# Designing a nanobody against a Pantoea NUMOD4 protein

The target is a NUMOD4 domain-containing protein from Pantoea, possibly just one domain of it, and the binder is a 124-residue nanobody.

Target sequence: MIISATEEQWKPVPVEDYSRAYEVSTLGRVRGIDRIGSSDFFIRRIRGVIMKGRICSDGSKTVSLSVNRKRAKFCVDWLVASAFIANPHGYVTPRHLNNDLSDNRAVNLAWGTEAEVMQEATC

Starting nanobody: QVQLVESGGGLVQAGGSLRLSCAASERPISGYTVGWFRQAPGKEREFVAAIMSKPRSTDYADSVKGRFTISRDNNKNTISLQMNSLKPEDTAVYYCAALRGNFWPEDEDVYKHWGQGTQVTVSS

Folding the sequences together gives this model.
Amino acid sequence: MIISATEEQWKPVPVEDYSRAYEVSTLGRVRGIDRIGSSDFFIRRIRGVIMKGRICSDGSKTVSLSVNRKRAKFCVDWLVASAFIANPHGYVTPRHLNNDLSDNRAVNLAWGTEAEVMQEATC
Amino acid sequence: QVQLVESGGGLVQAGGSLRLSCAASERPISGYTVGWFRQAPGKEREFVAAIMSKPRSTDYADSVKGRFTISRDNNKNTISLQMNSLKPEDTAVYYCAALRGNFWPEDEDVYKHWGQGTQVTVSS
Repeated sequence: MIISATEEQWKPVPVEDYSRAYEVSTLGRVRGIDRIGSSDFFIRRIRGVIMKGRICSDGSKTVSLSVNRKRAKFCVDWLVASAFIANPHGYVTPRHLNNDLSDNRAVNLAWGTEAEVMQEATC
Repeated sequence: QVQLVESGGGLVQAGGSLRLSCAASERPISGYTVGWFRQAPGKEREFVAAIMSKPRSTDYADSVKGRFTISRDNNKNTISLQMNSLKPEDTAVYYCAALRGNFWPEDEDVYKHWGQGTQVTVSS
């Protein structure tokens, strides 16, 4: 058996304000980071959990994240690509190399030009 | 820098409809998430709706779901907000705003480019 040092890797979500609260993985999972919270009765440790997210009608996956009661929705493909795939040209939209919009593993993503992404998204 | 100008505001009776337009210039609106915000007199500005560039996913505040529809036309470099079944509480100045990225923050502070606003008044 070959012992590998590399398995699922996690990095902070690469968006200011969210990077201290959430991580994204090379397998397309998003989780909260453990934190200290308070309630009317207690101060407690809040354990981070894997976010289920939602599958949109086009097959893409999104997650809703919240920091300081401010909500945002993120495309999971964009989170993964932004965290793990170099983007020197500043492209905005990832391509799914196998054309499965729910498959957000880092190895399945690349940054695409607007033209490439528009061609792939329209039939 | 993308520049945004809203139009289409006006006075309308309750139950009526208006269509707002957000025209972008200086840069293509493709590649931007665009949101609509509104501010009634004496109130904080609030999120109304947003649309991403790709996929064309949308999000709406609960108070407008089913009545408002946001859409984008990259060829005309415009974002539209169709407002139906208008109510007096929809009276506000409506702003379009843009950010570069594929996410929909409800937090206005993340949007870096703003229009000047257009007044919508709904009479009872």

The site centres on the target's strand from K70 to C75, flanked by loop residues V15 and G90 to T93 and helical residues Y18 and W78. The nanobody meets it mainly through CDR3. Numbering is sequential along each chain, with no antibody scheme, and all mutations are in the nanobody. Every structure here is computed, and every binding outcome is a prediction from the modelled interface, not a measurement.

## 1. N102->S

In CDR3, N102 lies against the target's W78 and hydrogen-bonds to T93 and the V92 backbone. The serine mutant is predicted to bind more strongly and becomes the best design so far. S102 gives up T93 but keeps W78 and V92, and now rests on C75 with a backbone-to-backbone hydrogen bond. The shorter side chain may let the loop settle closer.

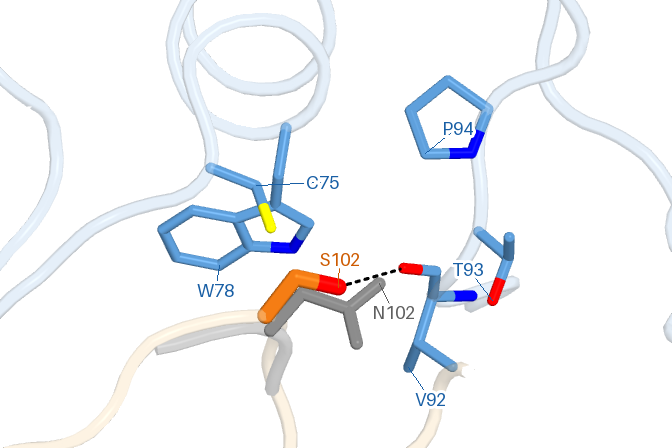
N102->S beside the target's C75, W78, V92, T93 and P94, with the old side chain gray, the new one orange and target residues blue. Each close-up shows one of several predicted models, with close polar atoms joined by dashes; the text goes by what most predictions agree on, which may be fewer bonds.

## 2. S102->D

Aspartate replaces the serine that touches the target's C75, W78 and V92. The predicted result is much weaker binding, so serine stays. The model cannot place this mutant reliably, but burying a carboxylate near backbone carbonyls would plausibly be costly.

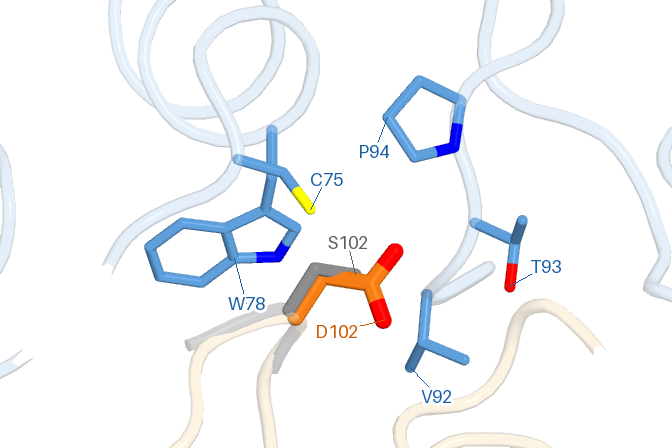
S102->D with the target's C75, W78, V92, T93 and P94.

## 3. G101->D

The neighbouring G101 only grazes the target's W78 and V92. With aspartate here, predicted affinity falls far below that of the best design so far. No dependable pose emerges, leaving open whether charge, bulk or lost backbone freedom is responsible.

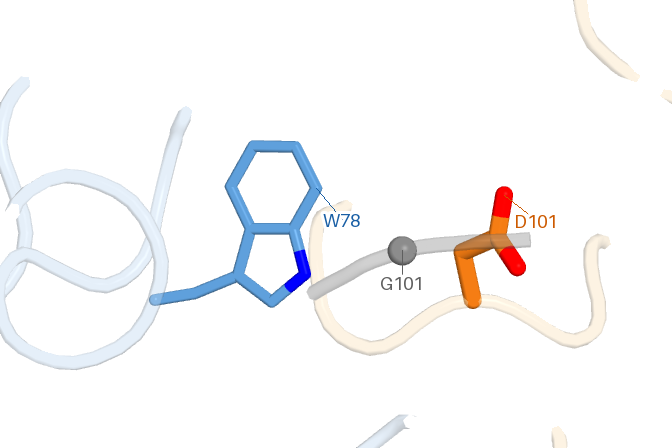
G101->D with the target's W78.

## 4. E106->L

E106, further along CDR3, engages the target's R71 through backbone pairing, packing and a salt bridge. Given leucine, the nanobody is expected to bind far worse, so glutamate stays. The pose is too uncertain to read, though leucine cannot offer arginine a countercharge, which probably matters.

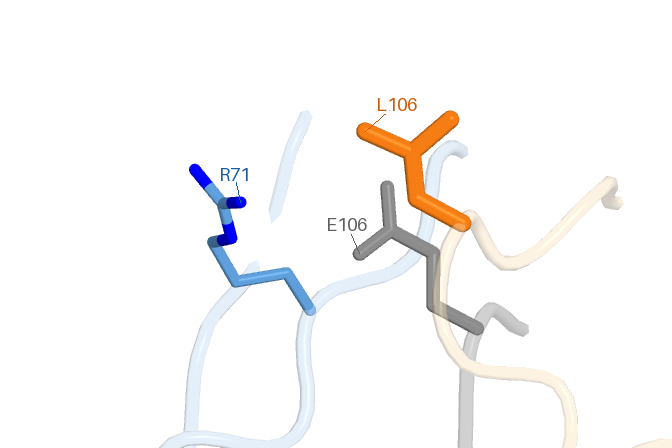
E106->L with the target's R71.

## 5. V110->L

V110 in CDR3 makes no consistent contact with the target. Leucine greatly enhances modelled binding, and it is carried forward alongside S102. L110 just brushes the target's Y18, which hardly explains so large a gain. The longer side chain may also support the loop's bound shape.

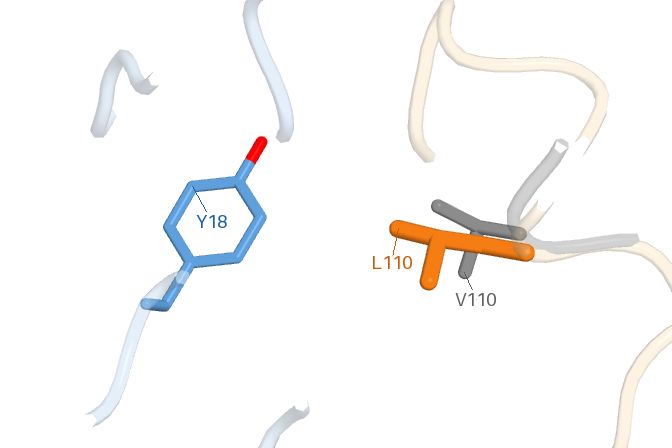
V110->L with the target's Y18.

## 6. S102->F

Phenylalanine replaces the serine nestled among the target's C75, W78 and V92. This mutant is predicted to bind much less strongly and is set aside. F102 keeps the C75 backbone bond and spreads onto T93 and P94, but loses the hydrogen bond to V92. Elsewhere, the nanobody's L110 settles on Y18 while D59 stops packing on K73. Extra surface seems a poor substitute for a small polar fit.

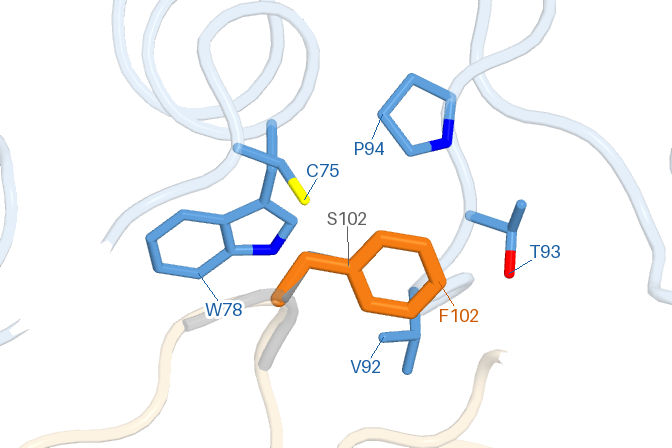
S102->F with the target's C75, W78, V92, T93 and P94.

## 7. G101->P

Proline replaces the glycine that skims the target's W78 and V92. The model predicts far weaker binding, so glycine stays. P101 presses on W78 and the pose shifts. CDR1 gains contacts with the target's E114, M118 and V92, while CDR2's M52 leaves C75 and D59 leaves K73. The loop probably cannot accept the rigid ring without repositioning the nanobody.

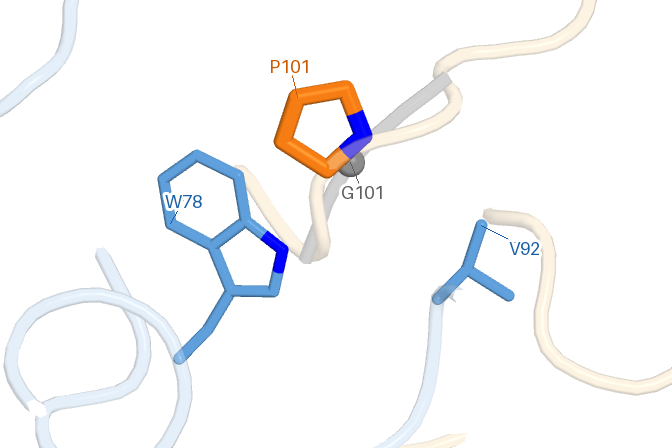
G101->P with the target's W78 and V92.

## 8. G101->V

Valine puts a branched, nonpolar side chain at the same glycine, next to the target's W78 and V92. Predicted affinity drops sharply relative to the best design so far. V101 meets W78 and the nanobody's S57 hydrogen-bonds to K73, but D59 loses its K73 salt bridge and W104 comes off F74. Since valine is uncharged, crowding or backbone strain is the likelier problem.

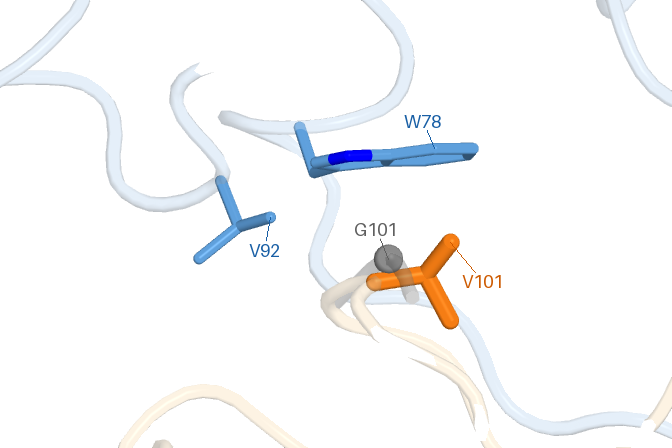
G101->V with the target's W78 and V92.

## 9. F103->Y

F103 in CDR3 sits in a hydrophobic patch formed by the target's V15, F74 and W78. With tyrosine, the nanobody is expected to bind about as well, and phenylalanine is retained. Y103 covers the same patch, although the nanobody's E106 no longer packs on R71. The hydroxyl appears to be tolerated without adding anything.

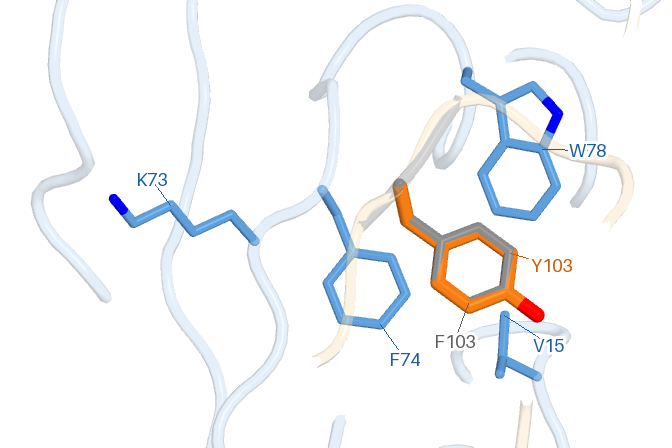
F103->Y with the target's V15, K73, F74 and W78.

## 10. F103->L

Leucine replaces the ring that spans the target's V15, F74 and W78. This diminishes computed binding, so F103 stays. L103 holds F74 and W78 but misses V15, and the nanobody's W104 loses F74. Taken with the tyrosine result, this suggests the patch needs an aromatic ring's reach.

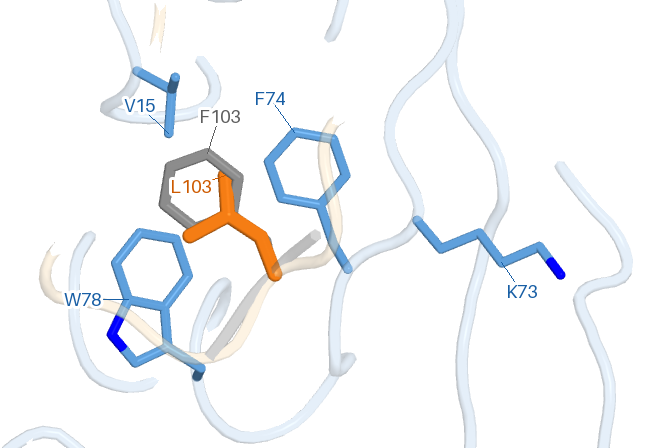
F103->L with the target's V15, K73, F74 and W78.

## 11. P105->Y

P105 rests on the target's A72, between the nanobody's strand-pairing residues W104 and E106. The tyrosine mutant is predicted to bind less strongly and is not kept. Y105 reaches to Y18 and K70 instead, and the pose shifts. The nanobody's W104 trades F74 for R71, and M52 meets K73. The large ring may displace the loop more than its new contacts repay.

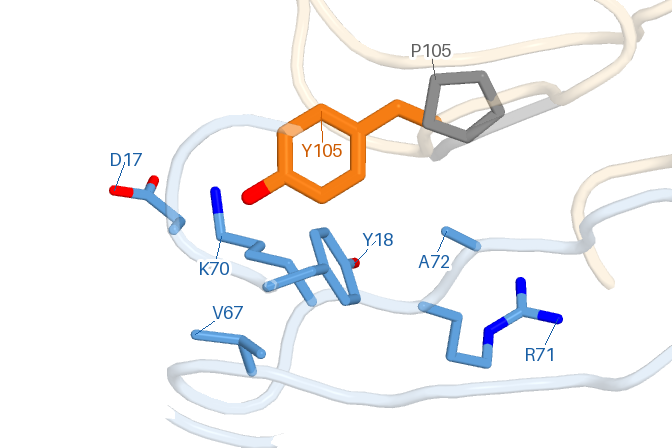
P105->Y with the target's D17, Y18, V67, K70, R71 and A72.

## 12. R100->S

R100 in CDR3 lies along the target's V92 and hydrogen-bonds to the G90 backbone. Serine yields weaker predicted binding, so arginine stays. S100 has no lasting contact with the target, presumably because it is too short to reach that loop.

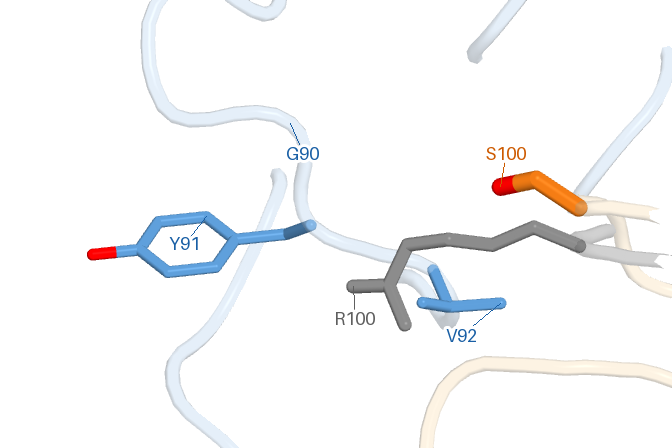
R100->S with the target's G90, Y91 and V92.

## 13. P105->A

Alanine replaces the proline resting on the target's A72. Predicted affinity rises greatly, and A105 joins S102 and L110 in the best design so far. A105 itself only grazes R71 and A72, but the nanobody's W104 now packs on both. In CDR2, M52 leaves C75, and D59 switches its salt bridge from K73 to R71. Removing the ring probably lets CDR3 lie more snugly along the strand.

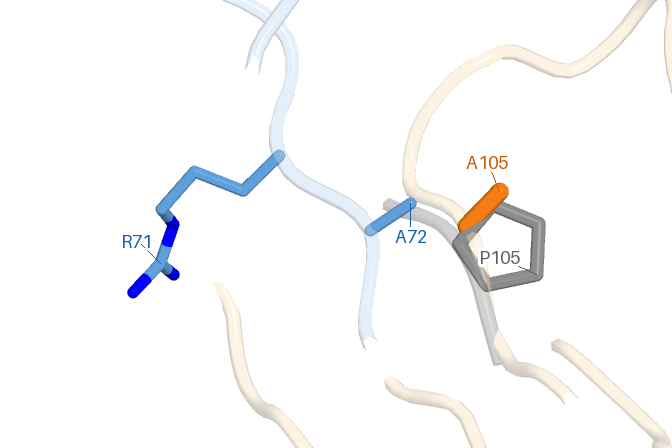
P105->A with the target's R71 and A72.

## 14. A105->L

Leucine replaces the new alanine, which lightly touches the target's R71 and A72. The nanobody is then expected to bind far worse, so alanine stays. L105 packs on Y18 and A72, but W104 loses A72, S102 loses its V92 hydrogen bond, and D59 swings back to K73. As with tyrosine, bulk here seems to unseat the neighbours.

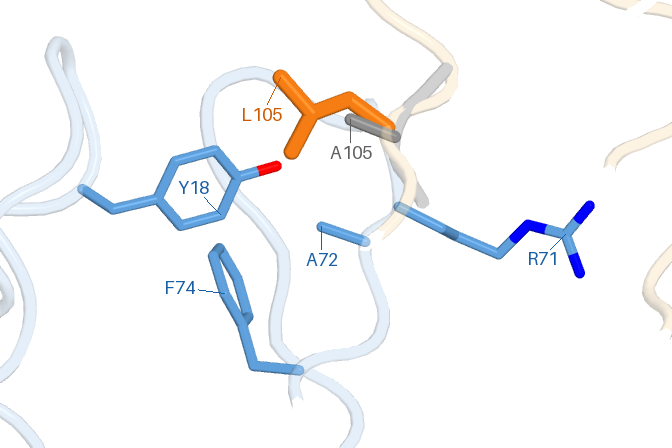
A105->L with the target's Y18, R71, A72 and F74.

## 15. K54->R

K54 in CDR2 makes glancing contact with the target's C75, T93, V117 and A121. Arginine has little effect on modelled binding, and lysine is retained. R54 brushes C75, T93, M118 and E120 just as lightly, as one might expect of a like-for-like swap at the rim.

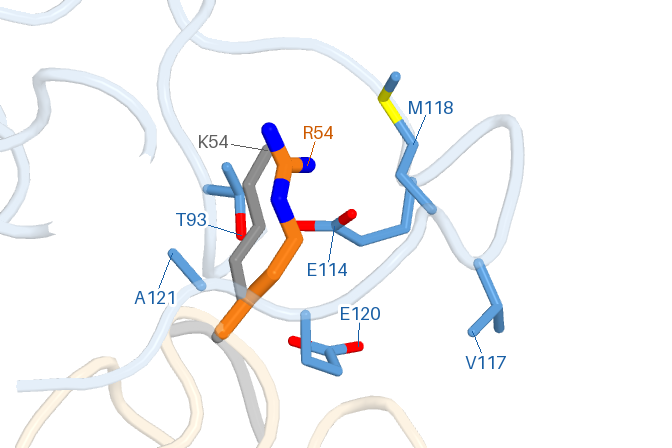
K54->R with the target's T93, E114, V117, M118, E120 and A121.

## 16. G101->E

Glutamate brings a longer acidic side chain to the glycine bordering the target's W78 and V92. This mutant is predicted to bind much less strongly and is dropped. E101 lies on W78 and the nanobody's K54 packs on T93, but R100 loses its G90 hydrogen bond and D59 moves from R71 to K73. Aspartate, proline, valine and glutamate all fare badly, pointing to a need for glycine's small size or flexibility.

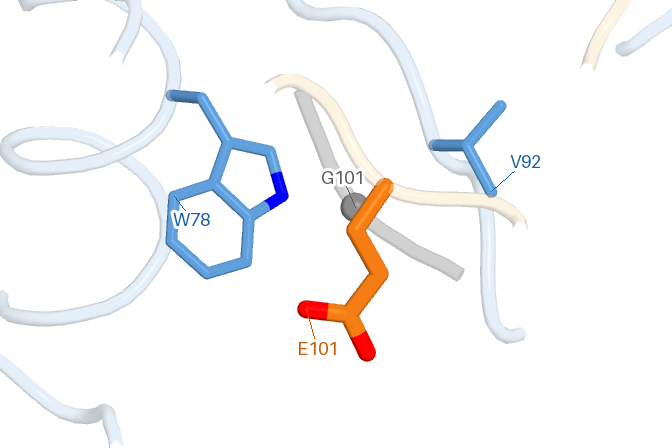
G101->E with the target's W78 and V92.

## 17. S30->T

S30 in CDR1 hydrogen-bonds to the target's E114 in the starting design, but now only skims it. Threonine leaves predicted binding essentially unaltered, so serine stays. T30 grazes M118 instead, and neither residue seems to contribute much.

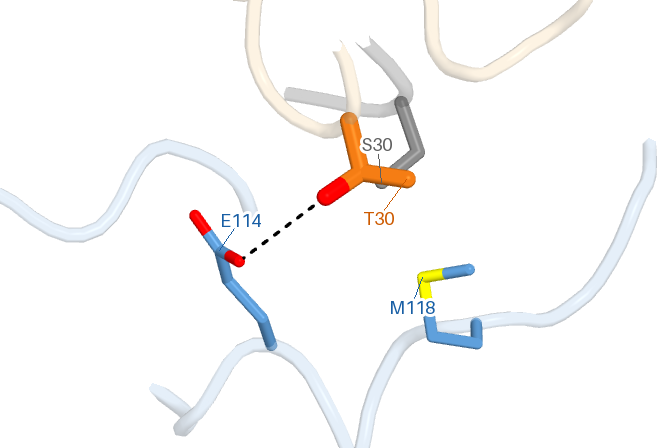
S30->T with the target's E114 and M118.

## What this target wants

The best design overall is mutant 13, carrying N102->S, V110->L and P105->A. Its interface is modelled with confidence, and it is predicted to bind far better than the start.

Final nanobody: QVQLVESGGGLVQAGGSLRLSCAASERPISGYTVGWFRQAPGKEREFVAAIMSKPRSTDYADSVKGRFTISRDNNKNTISLQMNSLKPEDTAVYYCAALRGSFWAEDEDLYKHWGQGTQVTVSS

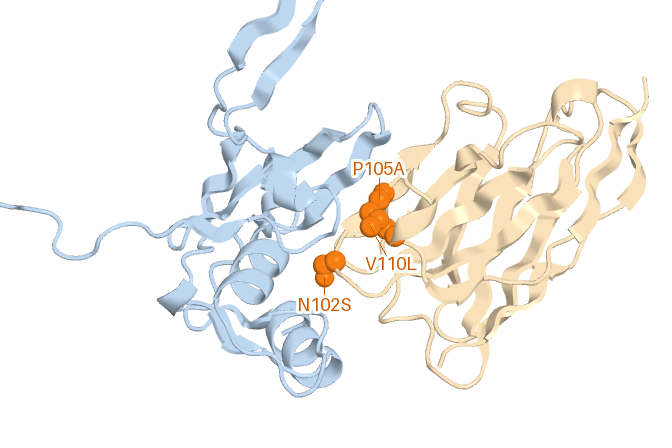
The final complex, with the target pale blue, the nanobody pale orange and the side chains that differ from the start as orange spheres.

The predictions favor a CDR3 laid closely along the target's strand, with the backbones of S102, W104 and E106 bonded to the target's C75, K73 and R71. Around this pairing, they favor a long arginine at 100 to reach G90 and V92, glycine at 101, and a small, neutral, polar residue at 102. Position 103 suits an aromatic ring over V15, F74 and W78, while 105 suits alanine and 106 glutamate, facing R71. Leucine is preferred to valine at 110, where it ends up against the target's V15.

The nanobody's W104, P55 and D59 also hold the modelled interface, but their side chains are untested, whereas rim positions 30 and 54 accept conservative swaps without predicted gain. The predictions argue against adding a side chain at 101, bulk or negative charge at 102, proline or large residues at 105, and losing the reach of R100 or the charge of E106. In the middle of this loop, a residue that leaves its neighbours well seated tends to do better than one that touches more of the target itself.